Q: The target is a bacterial HicA family toxin from a type II toxin-antitoxin system.

Target sequence: MGKFENLLDKILRGLADNNIDFQELCRLLVRFGFDERIKGSHHIFSKEGVEEIINLQSASAGKAKGYQVKQVRSIILKYRLLSPKENE

Starting binder: GPKEQERLAEIEYAKADKKQQPVEKIEQKILAKIRKLDLEIMNLPLSKKEKAEKKKKIDEYYAELEIVDVEWKKYSRRIQKLIRIIERARALQ

Predicted complex (target, then binder):
């Protein structure tokens, strides 16, 4: 059990998109291999092999913007960043 | 009751969210332009002047993203209120 897996499950279920911690989401993207650049309020994430860049901003109470969580979920699914551990 | 309150609040949330969607689409278009310029700087045999012009344009797009954020925020207070109503109604079930 880990906070990474709990956060990933929360994002994938899509029932709490307005209640995802901003800093934890940034760390999750870095763990998926995204490079992070900060420009003002924007945290810009890019990864080789991923066409899109991801923009994250803190909304209120340290939460990420819900629509940006939706975009992260779409990219996780599109690029199968959920690859099984060793057996796949 | 709490179930009816949840349903009504979800309907109003979807209406407010729908008004934010055009703004979110504008953000995505700006991000795509930034990505295109980033890739051109990375992959094309550009002069120093050409790279500087593209970097300046990227900075202008980041400034546009701040304006888009202001427009997005117009709906934030209503959306946050609706989220609280939905969460409270769910907790009472």
């Amino acid at each position: 059990m880990g906070k990474f897996e709990n956060l990933l499950d929360k994002i994938l279920r899509g029932l709490a998109d307005n209640n995802i911690d901003f800093q934890e989401l940034c760390r999750l993207l870095v763990r998926f291999g995204f490079d992070e650049r900060i420009k003002g309020s924007h945290h810009i994430f890019s990864k080789e092999g991923v066409e899109e860049i991801i923009n994250l901003q803190s909304a209120s109470a340290g939460k990420a913007k819900g629509y940006q969580v939706k975009q992260v979920r779409s990219i996780i699914l599109k690029y199968r960043l959920l690859s099984p551990k060793e057996n796949e | 009751g709490p179930k009816e309150q949840e349903r009504l609040a979800e309907i109003e949330y979807a209406k407010a969210d729908k008004k934010q969607q055009p703004v979110e689409k504008i953000e995505q278009k700006i991000l795509a332009k930034i990505r295109k310029l980033d890739l051109e700087i990375m992959n094309l045999p550009l002069s120093k002047k050409e790279k500087a012009e593209k970097k300046k344009k990227i900075d202008e797009y980041y400034a546009e993203l701040e304006i888009v954020d202001v427009e997005w925020k117009k709906y934030s207070r209503r959306i946050q209120k609706l989220i609280r109503i939905i969460e409270r109604a769910r907790a009472l079930q």

A: All structures and outcomes here are computed predictions, with no binding measurements behind them.

Q: Binder Y62, in helix 2, rests against target K39 and I44. What does Y62Q do?

A: The variant is expected to be a much weaker binder than the start, which remains the incumbent. It has no reliable placement on the target. Glutamine probably cannot replace the broad ring surface that meets I44 and the hydrocarbon stem of K39.

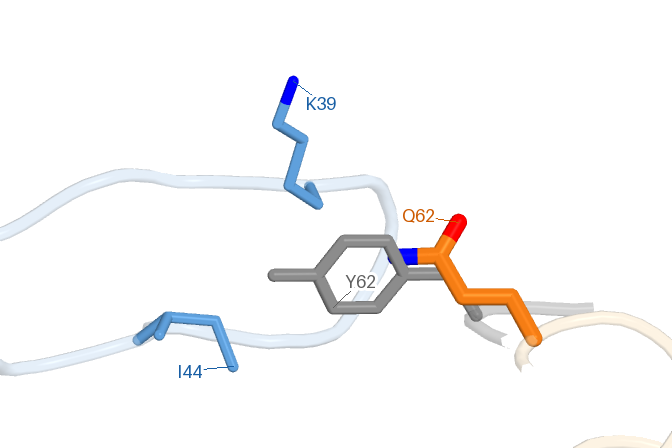
Y62Q on the starting pose beside target K39 and I44, with the old side chain gray, the new one orange and target residues blue. The close-ups each come from a single predicted structure, whose polar contacts are dashed; the text goes by what most predictions agree on, which may be fewer bonds.

Q: What about E24A in helix 1, where the glutamate lies against target Y67?

A: A much stronger binder is expected, and this becomes the incumbent. Alanine still touches Y67, but the pose shifts. Binder E27 gains a salt bridge to target K65, while binder Q28 and L39 settle against target Y67 and I53, respectively. Hydrogen bonds from binder E27 to target N55 and from binder R35 to the target V50 backbone disappear, as does binder Y62's contact with target I44. A small, uncharged side chain may let the helix sit better against the tyrosine.

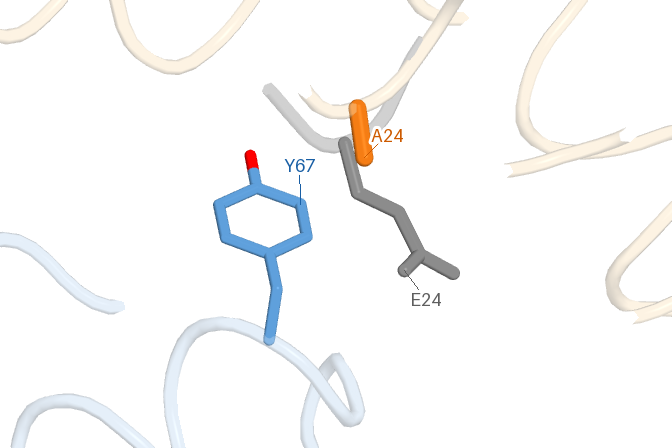
E24A beside target Y67, with the old binder overlaid on the new pose.

Q: Binder D59 in helix 2 forms a salt bridge with target K39. How does D59L fare?

A: It is expected to be a far weaker binder than the incumbent, and no dependable pose emerges. Leucine cannot pair with the lysine's positive charge, which suggests that the salt bridge helps position the binder.

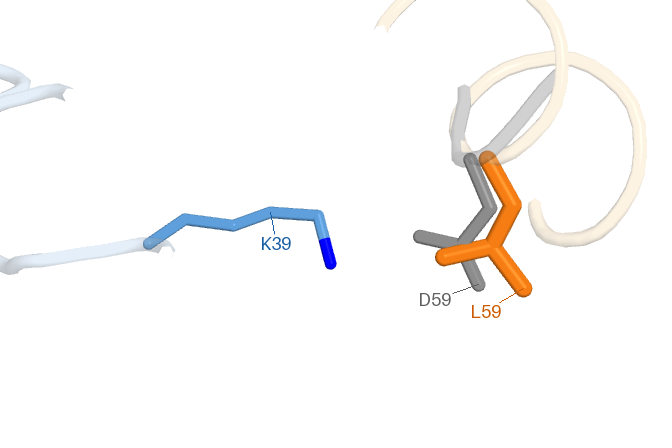
D59L on the incumbent's pose, with target K39.

Q: And L82A, at a helix 2 position with no consistent target contact?

A: Predicted binding is about the same, so the incumbent stays. Alanine makes no lasting contact either, though binder K73 now touches target A59.

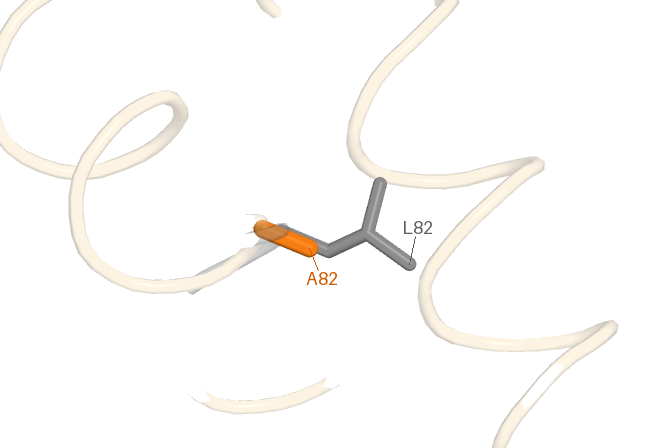
L82A, with no target residue near enough to draw.

Q: Binder L65 in helix 2 only grazes target H42. What happens with L65F?

A: The expectation is a much weaker binder, with no trustworthy docking. Light contact need not mean spare room, and the larger, rigid ring may crowd the target.

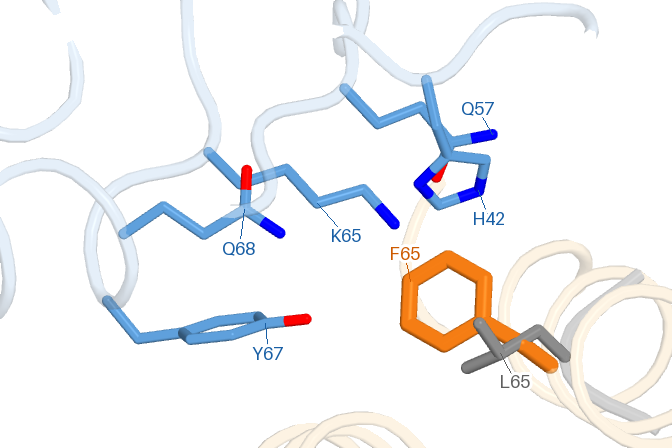
L65F on the incumbent's pose, among target H42, Q57, K65, Y67 and Q68.

Q: I79T changes a helix 2 residue that leans on target N18. What follows?

A: This variant is expected to be a far weaker binder. Threonine holds no steady contact. Binder W72 also loses target A59, and binder S76 and Q80 lose their backbone hydrogen bond and packing, respectively, with target S60. Isoleucine's nonpolar bulk may keep this whole stretch seated.

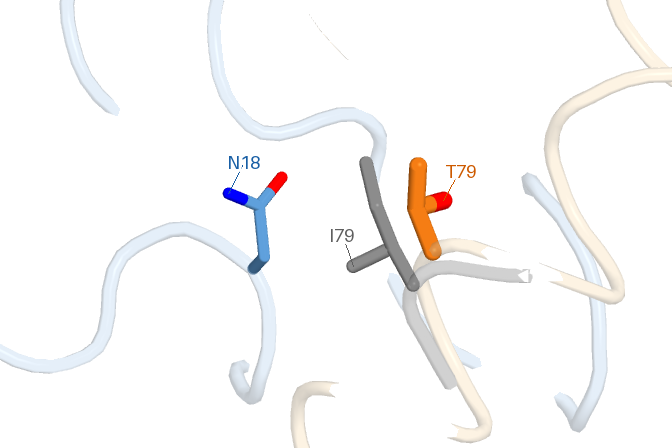
I79T beside target N18.

Q: In the incumbent, R35 of helix 1 lies against target E52. What does R35N bring?

A: It is expected to be a stronger binder, so the incumbent now carries E24A and R35N. Asparagine rests on target I53, and binder M42 gains contact with target S46. The shorter side chain plausibly lets helix 1 fit more closely against this surface.

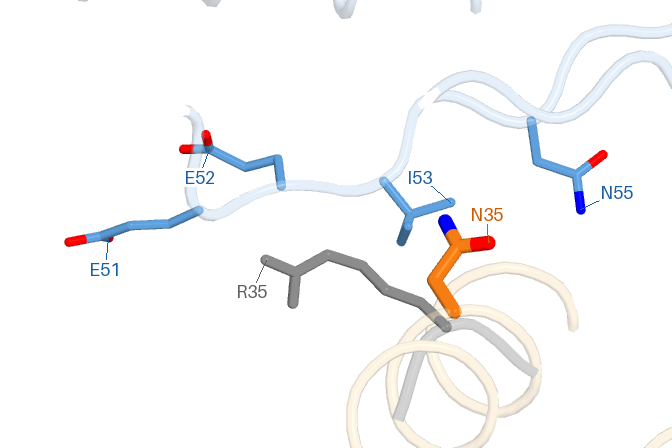
R35N with target E51, E52, I53 and N55.

Q: Binder S76 in helix 2 hydrogen-bonds to the backbone and side chain of target S60. How does S76T compare?

A: A far weaker binder is expected. Threonine touches S60 without those hydrogen bonds. Binder R77 loses its backbone bond to S60, and binder E27 and I79 lose their packing against target Y67 and N18, respectively. The added methyl group probably keeps the hydroxyl from lining up with the loop.

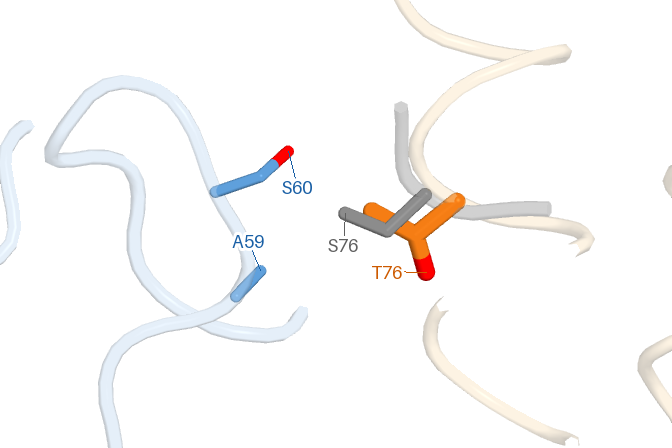
S76T beside target A59 and S60.

Q: Its neighbor R77 hydrogen-bonds to target S60 through its own backbone. What about R77Y?

A: That should be a comparable binder by prediction, and it is not carried forward. Tyrosine keeps the bond, presumably because a backbone contact depends little on the side chain.

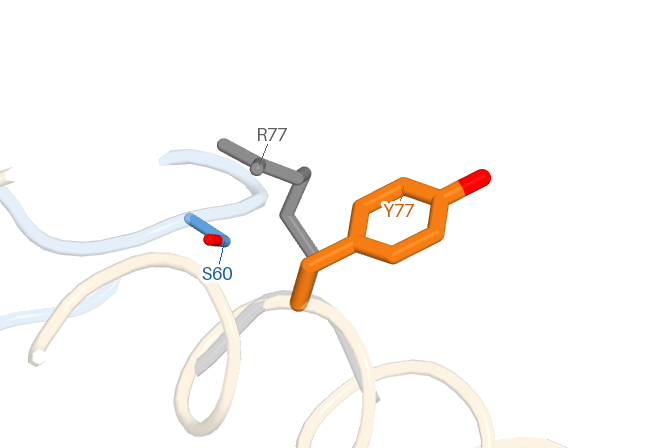
R77Y beside target S60.

Q: Binder D17 in helix 1 just brushes target N18. What is the effect of D17S?

A: The variant is expected to be a much weaker binder and cannot be placed with confidence. The faint original contact does not explain so large an effect.

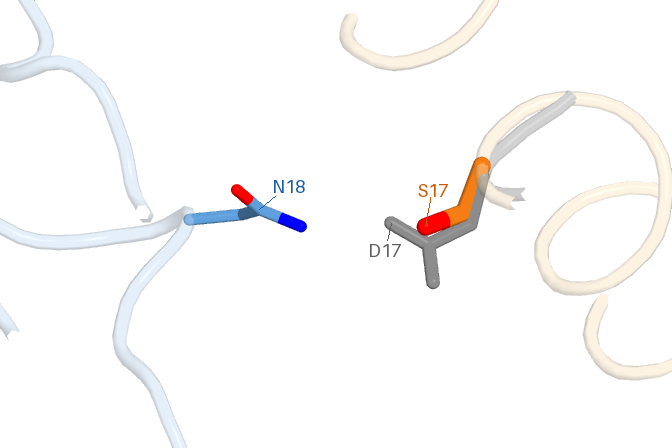
D17S on the incumbent's pose, with target N18.

Q: And R84K in helix 2, where arginine makes marginal contact with target A61?

A: Expected binding is essentially unchanged, and the incumbent stands. Lysine keeps the charge but has no persistent target contact, so the touch on A61 probably contributes little.

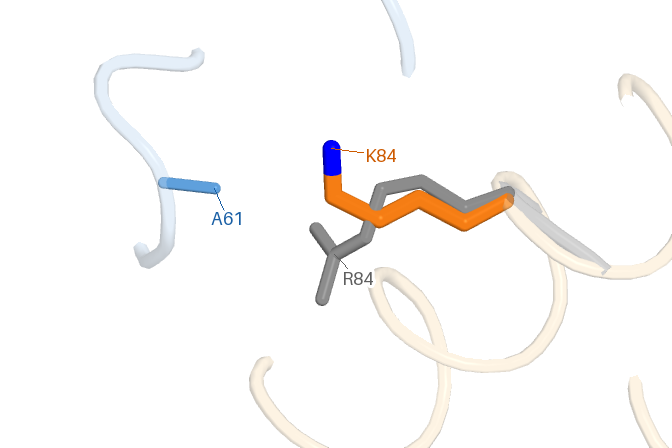
R84K near target A61.

Q: Binder L82 still has no regular partner on the target. What does L82A do with R35N present?

A: Again it is expected to be neither a stronger nor a weaker binder, and leucine stays. Alanine also finds no partner, consistent with a position outside the interface.

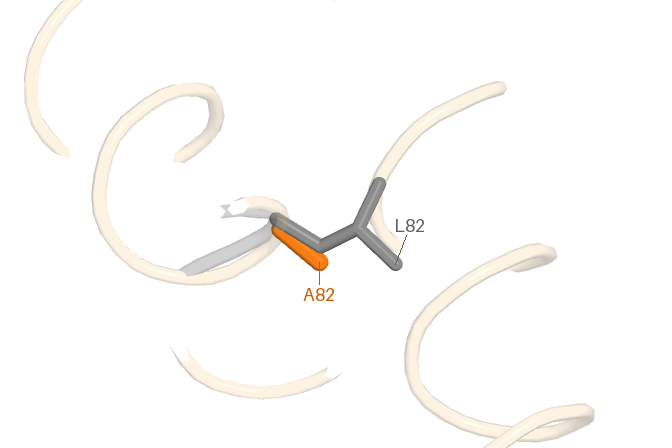
L82A, with no target residue within drawing range.

Q: Binder Q80 in helix 2 hydrogen-bonds to the backbone of target N18 and nestles against target S60, A61 and K63. How does Q80F do?

A: The prediction is for a much weaker binder. It adopts a different pose, with phenylalanine against target L12. The ring cannot supply glutamine's hydrogen bond and may fit poorly between these polar loops.

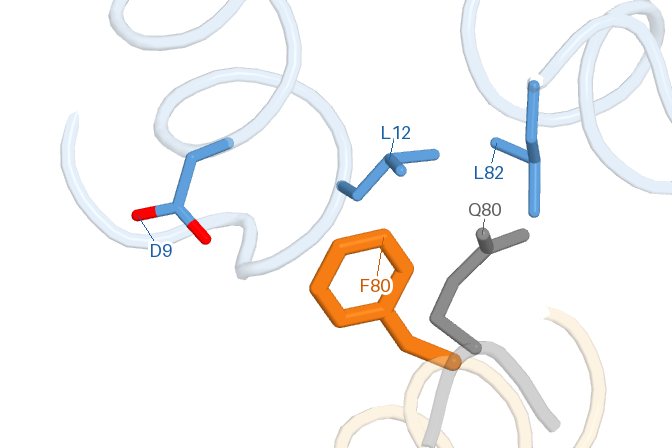
Q80F with target D9, L12 and L82, the old binder overlaid on the new pose.

Q: What if that same glutamine is replaced through Q80P?

A: This too is expected to be a far weaker binder than the incumbent. The pose again differs, with proline against target D9, L12 and R13. Both mutations remove the side-chain amide, a likely shared cause, and proline may also distort the helix.

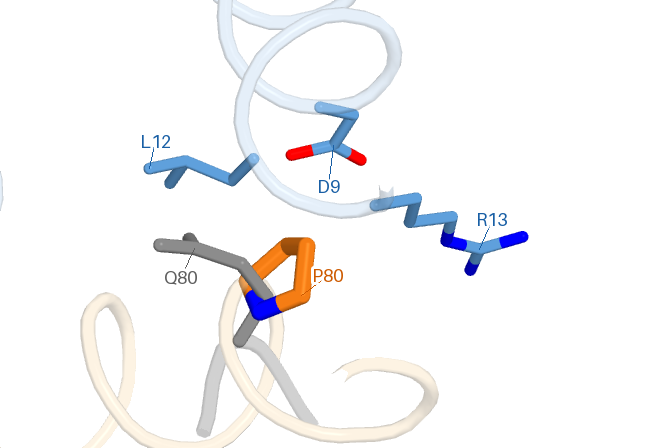
Q80P with target D9, L12 and R13, the old binder overlaid on the new pose.

Q: Binder D69, midway along helix 2, makes a salt bridge with target K65. What comes of D69P?

A: A much weaker binder is expected, with no convincing pose. Proline removes the charge and interrupts the helix's backbone hydrogen bonding, and either could be responsible.

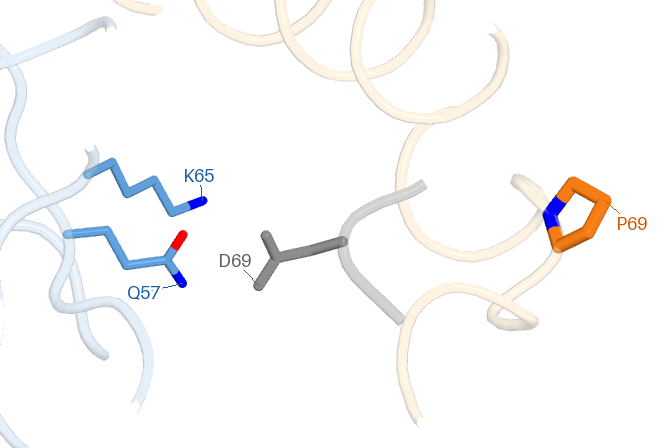
D69P on the incumbent's pose, with target Q57 and K65.

Q: Binder Q28 in helix 1 sits against target Y67. How about Q28L?

A: It is expected to be about as strong a binder as the incumbent, which is kept. Leucine touches target Y67 and also Q71. Either side chain seems able to provide the packing needed here.

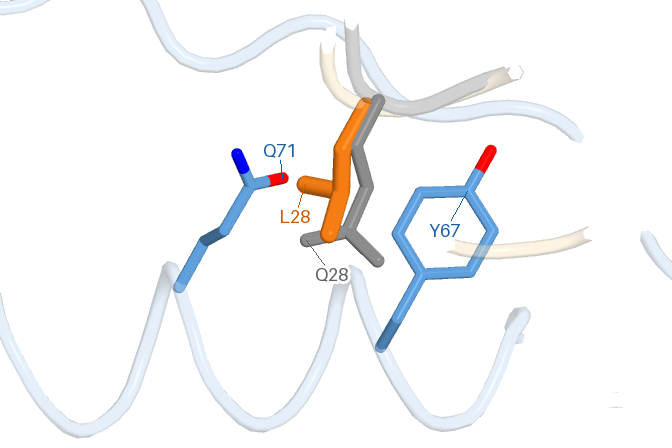
Q28L beside target Y67 and Q71.

Q: Which design ranks highest overall?

A: The one carrying E24A and R35N, which has a confidently modelled interface and is expected to be a much stronger binder than the start.

Its sequence: GPKEQERLAEIEYAKADKKQQPVAKIEQKILAKINKLDLEIMNLPLSKKEKAEKKKKIDEYYAELEIVDVEWKKYSRRIQKLIRIIERARALQ

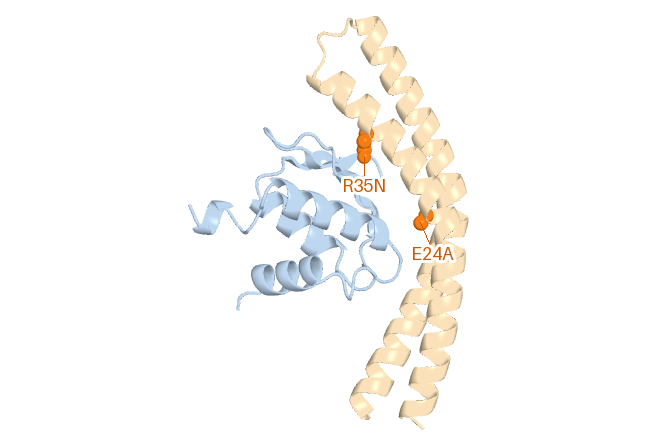
The whole final complex, with the target pale blue, the binder pale orange and the side chains from E24A and R35N as orange spheres.

Q: What does this target want from a binder?

A: On binder helix 1, the predictions favor compact, uncharged side chains at 24 and 35: alanine against target Y67 and asparagine against target I53. They also favor keeping binder D17, for unclear reasons.

On helix 2, they favor an acid at 59 and an aromatic ring at 62, both facing target K39. Aspartate at 69 pairs with target K65, though the proline variant cannot isolate the value of that charge. Around target N18 and S60, the preferred binder residues are a small hydrogen-bonding serine at 76, a nonpolar isoleucine at 79 and a glutamine amide at 80. Binder E27 and W72 also meet target K65 and Y67, and binder D38 pairs with target R37, but no variant tests them.

The predictions disfavor extra bulk at binder positions 65 and 76, hydrophobic replacements for the polar contacts at 59 and 80, and proline within helix 2. Binder positions 28, 77, 82 and 84 tolerate the mutations tried, with no expected gain in binding.